# Mutating a minibinder against a sigma factor sensor

Our target is the sensor of an ECF-type sigma factor from Cytophagia: MTLNTSIIKNMKLIYTGLILLACTLSFAQQGDERGKNRQEELERLKAARVAFLSNRLQLDVNTAQKFWPIFNEYETKKEALGKKYNEQKKVLVSESGWRNMSDTNADKMLDIYLDQKQAELDLEKEYLTRFNKVLDKGQIWMVIRIDSDFRRSLMKRISDRDAPPHNDSKGGGRHEEPQQKN

Our starting design is a minibinder of 64 residues in three helices: DKYEEAERKAEALVEYYMDNYGDDLTIEEIADRVLEIMSEDNEPGFTDDELLLIIIAALKKELN

Folding the sequences together gives this model.
Amino acid sequence: MTLNTSIIKNMKLIYTGLILLACTLSFAQQGDERGKNRQEELERLKAARVAFLSNRLQLDVNTAQKFWPIFNEYETKKEALGKKYNEQKKVLVSESGWRNMSDTNADKMLDIYLDQKQAELDLEKEYLTRFNKVLDKGQIWMVIRIDSDFRRSLMKRISDRDAPPHNDSKGGGRHEEPQQKN
Amino acid sequence: DKYEEAERKAEALVEYYMDNYGDDLTIEEIADRVLEIMSEDNEPGFTDDELLLIIIAALKKELN
Repeated sequence: MTLNTSIIKNMKLIYTGLILLACTLSFAQQGDERGKNRQEELERLKAARVAFLSNRLQLDVNTAQKFWPIFNEYETKKEALGKKYNEQKKVLVSESGWRNMSDTNADKMLDIYLDQKQAELDLEKEYLTRFNKVLDKGQIWMVIRIDSDFRRSLMKRISDRDAPPHNDSKGGGRHEEPQQKN
Repeated sequence: DKYEEAERKAEALVEYYMDNYGDDLTIEEIADRVLEIMSEDNEPGFTDDELLLIIIAALKKELN
């Protein structure tokens, strides 16, 4: 009972976050200059991505209780890894700019570039192995694709809501289309 | 600041792709290409999620 109480609370927050994300994507379209809501929008985006994956995976409760802690740990480590390498690259660029970079600093930049690729691959391999203890390979493939698939789903909703009407949008001519013939 | 610069960059890239490839690319494809470019040239160190929100705002501005 108590083992996964925080996961159950997180799942309720995920459903709430999905609803709020749909609303906040509309409000983000208004170009809010306050910018202080950026952190809230970011948290809602992350929650919506989790909800999107949850809807695709359709895990039973027992599997979900094992999977989601592993997934959350992976996502945290992946983000921390990216921030670590971005900071290292930023230091080298700040010292001289990339156009004036010495051969020594350029060599360091190339090392950071390759080290980052290797570290990200190693992390992914570790977590694919851990995912496979609770998921099958088809489900793991859905996990690997989550960022691109979620992004596509967001863009499609934005395109459908804010794009000019298409031909199948006969609403613009509906007061004329259902008109009687002679 | 770094957000204003990223916003201007996203707006310029979105405008470029819509002006030059708008008949050939979907909004999703444009967003993916802008995200890829900004992720590769990411001196401020934004996460992909932060960049995505910036690009969404730029897309909505261009669509309106």

Let's look at the site, which is mostly helical. The target offers hydrophobic patches at Leu42 and Leu45 and at Met155 and Ile158, along with positive charges such as Arg38, Arg49 and Arg151.

The structures and every shift in binding come from computation, with no measurement to confirm them. Each trial mutates the best design so far, which we call the baseline.

## Trial 1: L52Y and L59P

With L52Y and L59P, the design ranks far lower. In the baseline, binder Leu52 rests against target Leu45 and Arg151, and binder Leu59 against target Met155. The variant cannot be placed reliably. Proline may disrupt the third helix, or tyrosine may crowd the interface, but we cannot separate the two.

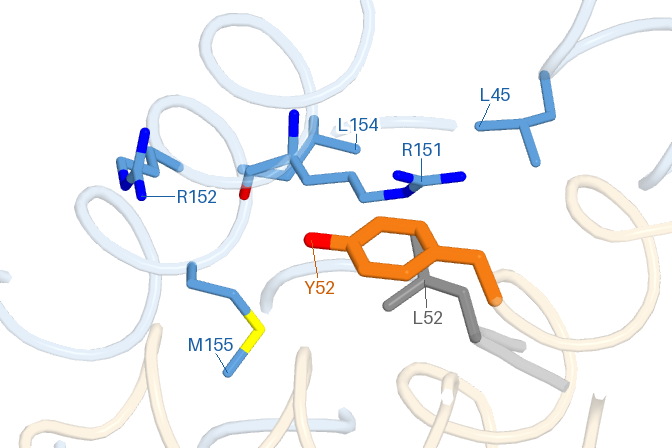
L52Y near target Leu45, Arg151 and Met155, with the old side chain in gray, the new one in orange and target residues in blue. Each close-up shows one of several predicted models, with close polar atoms joined by dashes; the text goes by what most predictions agree on, which may be fewer bonds.

## Trial 2: E28H

The E28H variant is predicted to bind more tightly and becomes the baseline. On the binder's second helix, Glu28 lies against target Arg152, Met155 and Lys156, and histidine keeps the first two. Binder Pro44 also loses its backbone hydrogen bond to target Lys90. These contacts don't explain the gain, but notice that basic neighbours need not call for an acid.

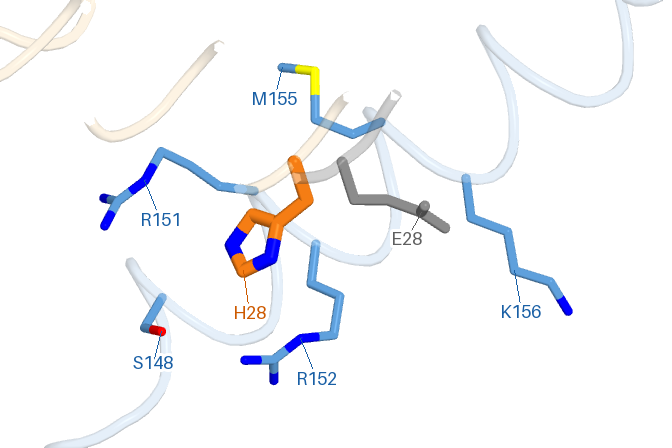
E28H with target Arg152, Met155 and Lys156.

## Trial 3: Y3D and I27A

For Y3D and I27A, the predicted effect is negative. Binder Tyr3, on the first helix, leans on target Arg38, whereas aspartate finds no lasting partner. Binder Ile27, on the second, meets target Met155, whereas alanine only grazes Met155 and Ser159. Either loss of packing could be responsible, even though binder Leu63 picks up target Ser159.

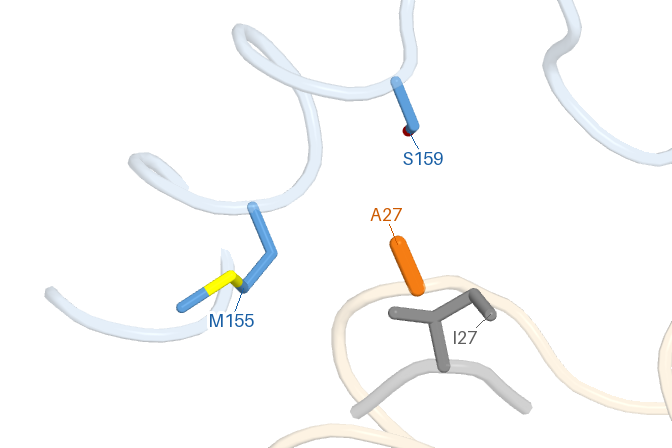
I27A beside target Met155 and Ser159.

## Trial 4: D23Q, E43K and I56L

Combining D23Q, E43K and I56L makes the design much less likely to bind, by the model. Binder position 23, previously free, now brushes target Gln179. Loop position 43 trades glancing contact with target Lys90 and Val93 for packing against Val93. Binder Leu56 keeps target Met155 and Ile158 and adds Leu154, and the binder shifts. Added contacts don't explain a loss, though lysine may be unwelcome near target Lys90.

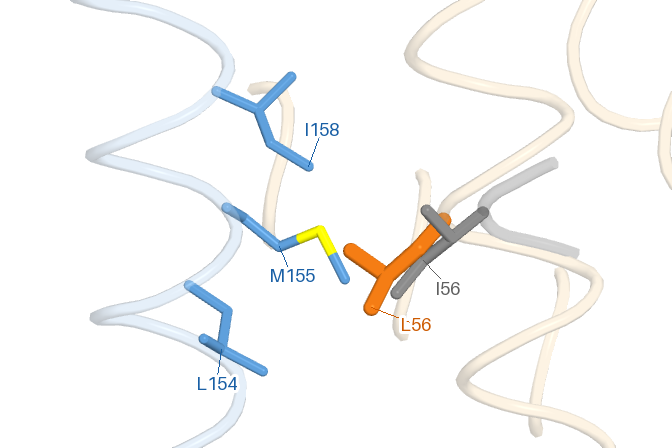
I56L among target Leu154, Met155 and Ile158.

## Trial 5: E4T, P44W and L53V

E4T, P44W and L53V leave the ranking about the same, so the baseline stays. Before and after, binder position 4 has no steady partner, 44 skims target Lys90, and 53 sits against target Glu41, Leu42 and Leu45. The binder moves, bringing its Thr47 onto target Lys83 and its Ile56 onto target Leu154. In this company, a smaller hydrophobic residue at 53 seems tolerated.

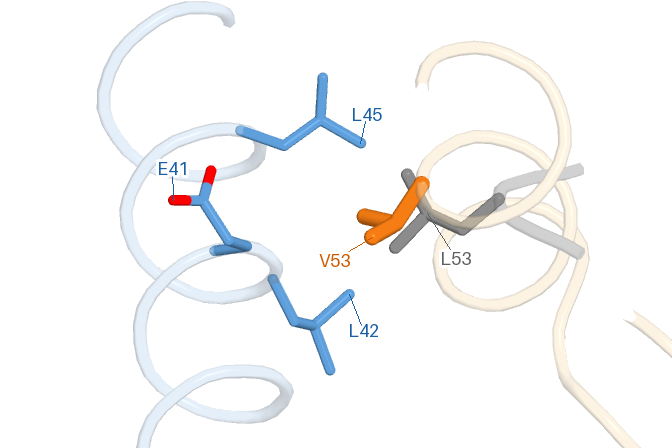
L53V with target Glu41, Leu42 and Leu45.

## Trial 6: I27L and E50Q

The design with I27L and E50Q ranks higher, and we carry both forward. Binder position 27 moves its contact from target Met155 to Ile158 and Ser159. On the third helix, position 50 stays against target Leu42 but sheds its charge. Leucine's shape may fit better, or a neutral amide may better suit a hydrophobic neighbour; neither mutation is tested alone.

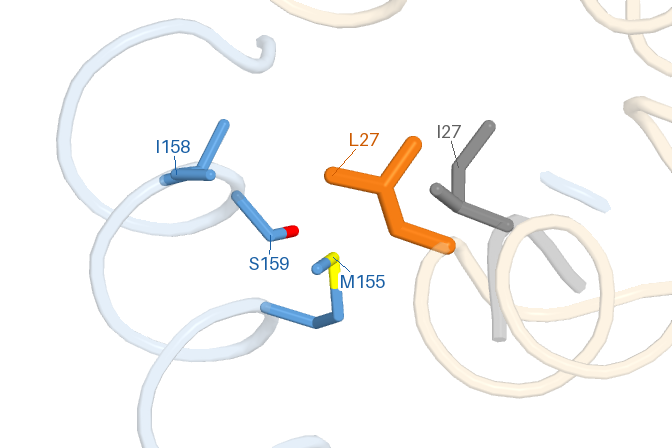
I27L near target Met155, Ile158 and Ser159.

## Trial 7: Y3D and L59Q

With Y3D and L59Q, the binder is predicted to bind far more weakly. Its Tyr3 normally meets target Arg38, and its Leu59 target Met155, but the variant yields no trustworthy complex. Both mutations replace packing surface with polar groups, a plausible cost. Y3D now appears in two setbacks, each time with another mutation.

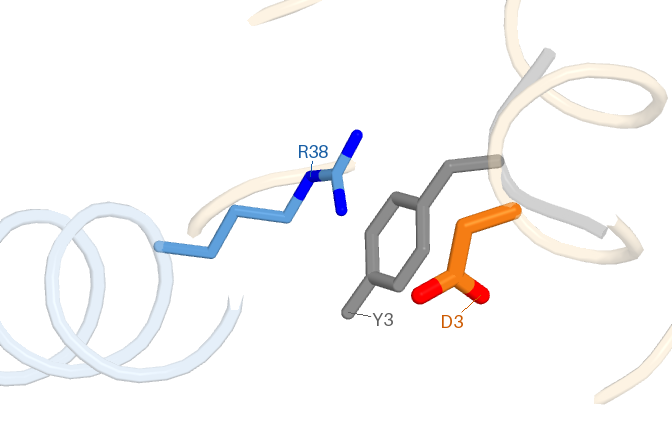
Y3D beside target Arg38, with the variant overlaid on the baseline's pose.

## Trial 8: R33Q

On its own, R33Q has a negative predicted effect. Neither arginine nor glutamine at this spot on the binder's second helix holds a steady contact with the target, so the interface offers no explanation. An effect within the binder itself is possible.

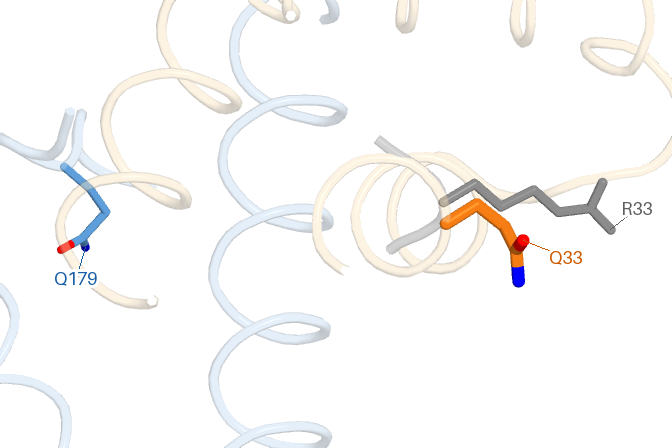
R33Q with target Gln179.

## Trial 9: L35A and D49P

L35A and D49P send the design far down the ranking. In the baseline, binder Leu35 lies along target Arg151, while binder Asp49, early in the third helix, touches target Leu42 and Leu45 and forms a salt bridge with Arg49. The variant's placement is uncertain. Alanine offers less surface, and proline removes the charge and constrains the backbone, so both could contribute.

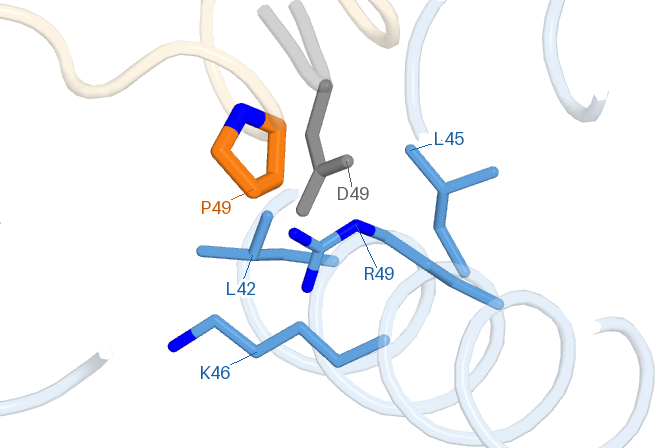
D49P among target Leu42, Leu45, Lys46 and Arg49.

## Trial 10: L27Y, I37V and L53H

By the model, L27Y, I37V and L53H make binding much less likely. Beforehand, binder Leu27 meets target Ile158 and Ser159, binder Ile37 just reaches target Gln180, and binder Leu53 covers target Glu41, Leu42 and Leu45. Afterwards, we have no dependable arrangement to inspect. Perhaps rigid, partly polar rings fit poorly where the leucines sit.

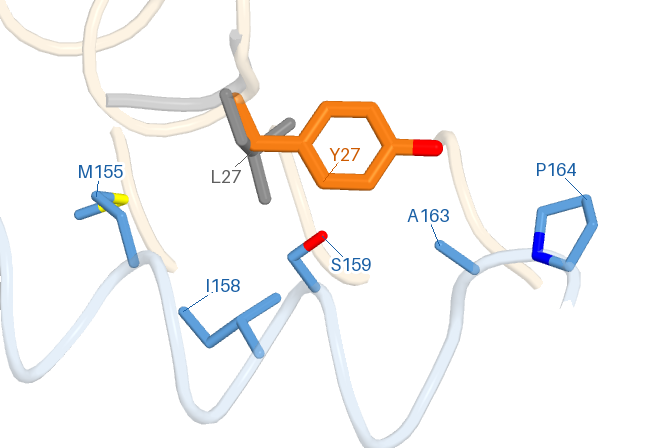
L27Y near target Met155, Ile158 and Ser159, with the variant superimposed on the baseline's pose.

## Trial 11: D49K

The D49K variant is predicted to bind far more weakly. Binder Asp49 pairs with target Arg49, and lysine reverses its charge, leaving no credible bound structure. Here a single mutation carries the whole effect. The likely reason is attraction turning into repulsion, and a need for this salt bridge would also fit the trial containing D49P.

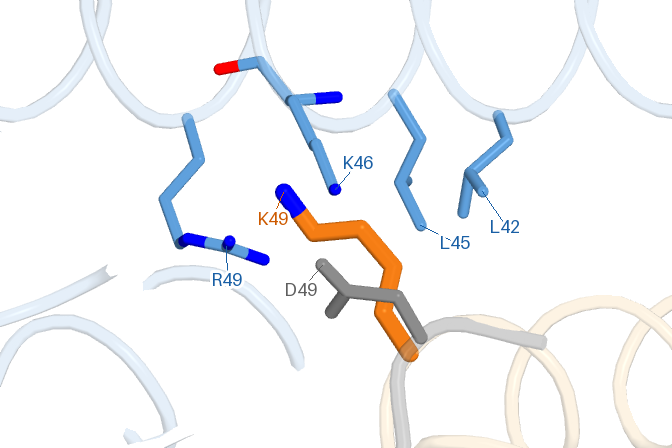
D49K with target Leu42, Leu45, Lys46 and Arg49, with the variant placed in the baseline's pose.

## Trial 12: E40Q

The predicted effect of E40Q is roughly neutral, and we keep the baseline. Position 40, on the binder's second helix, has no persistent target partner as either glutamate or glutamine, so its charge seems to matter little.

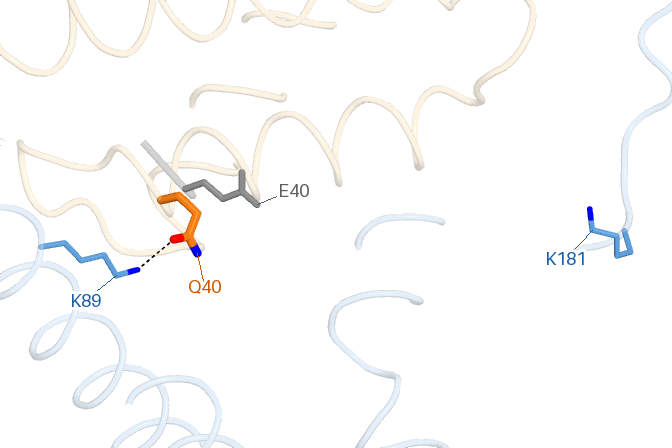
E40Q with target Lys89 and Lys181.

## Trial 13: L27H, G45T and K60Y

Together, L27H, G45T and K60Y rank far lower. In the baseline, binder Leu27 and Lys60 both contact target Ile158, with Lys60 near the like charge of target Arg161, and the binder's loop residue Gly45 grazes target Asn86. The variant cannot be positioned with confidence. Any relief from repulsion may be outweighed by poorer packing or a less flexible loop.

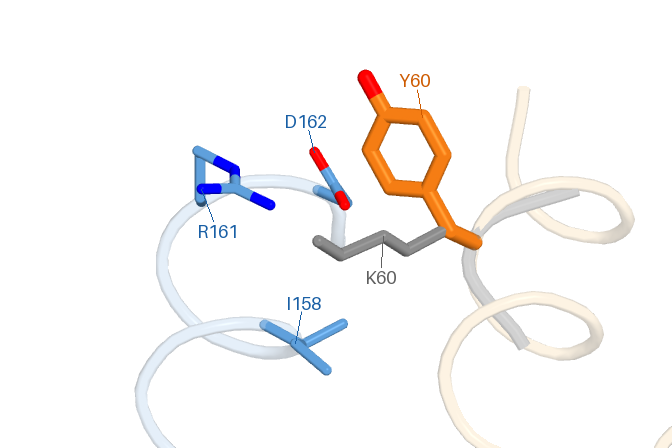
K60Y near target Ile158, Arg161 and Asp162, with the variant overlaid on the baseline's pose.

## Trial 14: K9T, D23Q and K60D

For K9T, D23Q and K60D, the predicted effect is strongly negative. Binder position 9 has no steady target contact either way, position 23 loses its current contact with target Ser169, and Asp60 hardly reaches target Ile158. The binder also shifts. An acid near target Arg161 sounds attractive, but lysine's long hydrocarbon stem may matter more.

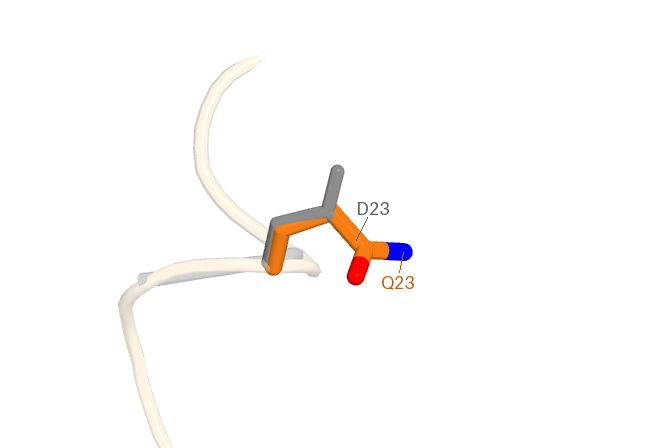
D23Q with the old binder overlaid on the new pose and no target residue near enough to draw.

## Trial 15: K2D, A31N and P44G

With K2D, A31N and P44G, the design is predicted to bind more tightly and becomes the baseline. Binder Lys2 has no steady partner, whereas Asp2 forms a salt bridge with target Lys90. Binder Asn31 stays on target Met155, which binder Leu27 now also reaches. In the loop, Gly44 lightly touches target Lys90, where proline has no lasting contact. The new charge pair is an appealing explanation, but no variant isolates it.

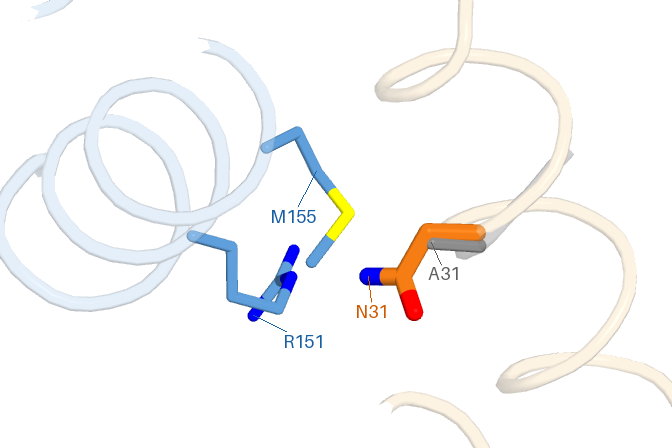
A31N beside target Arg151 and Met155.

## The design with K2D, I27L, E28H, A31N, P44G and E50Q

That baseline is our best design, and it ranks far higher than the start: DDYEEAERKAEALVEYYMDNYGDDLTLHEINDRVLEIMSEDNEGGFTDDQLLLIIIAALKKELN

Its interface is predicted with confidence and includes hydrogen bonds from binder His28 to target Arg152, binder Glu43 to target Trp98, and the backbone of binder Phe46 to target Asn86.

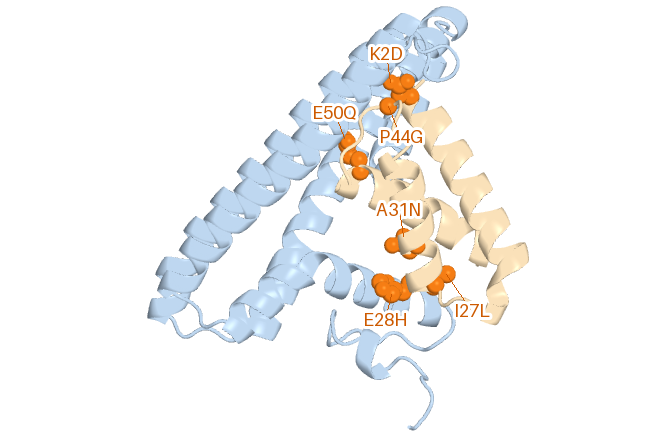
The whole final complex, with the target in pale blue, the binder in pale orange and side chains that differ from the start as orange spheres.

So what does this target want? The predictions favor a hydrophobic face, with binder Leu52 and Leu53 on the target patch around Leu45, and binder Leu27, Ile56 and Leu59 on the patch around Met155. Binder Tyr3, Leu35 and Lys60 add packing against target Arg38, Arg151 and Ile158, respectively. At the edges, they favor histidine over glutamate at binder position 28 and accept amides at 31 and 50.

They also favor well-placed acids. Binder Asp49 opposite target Arg49 has the clearest support, while binder Asp2, Glu7 and Asp32 pair with target Lys90, Arg38 and Arg151, respectively.

Finally, the predictions argue against a positive charge at binder position 49 and against glutamine in place of binder Arg33. With less certainty, because these mutations come in groups, they disfavor proline in the third helix, polar replacements for the interface leucines, and shortened side chains at binder positions 3, 27, 35 and 60.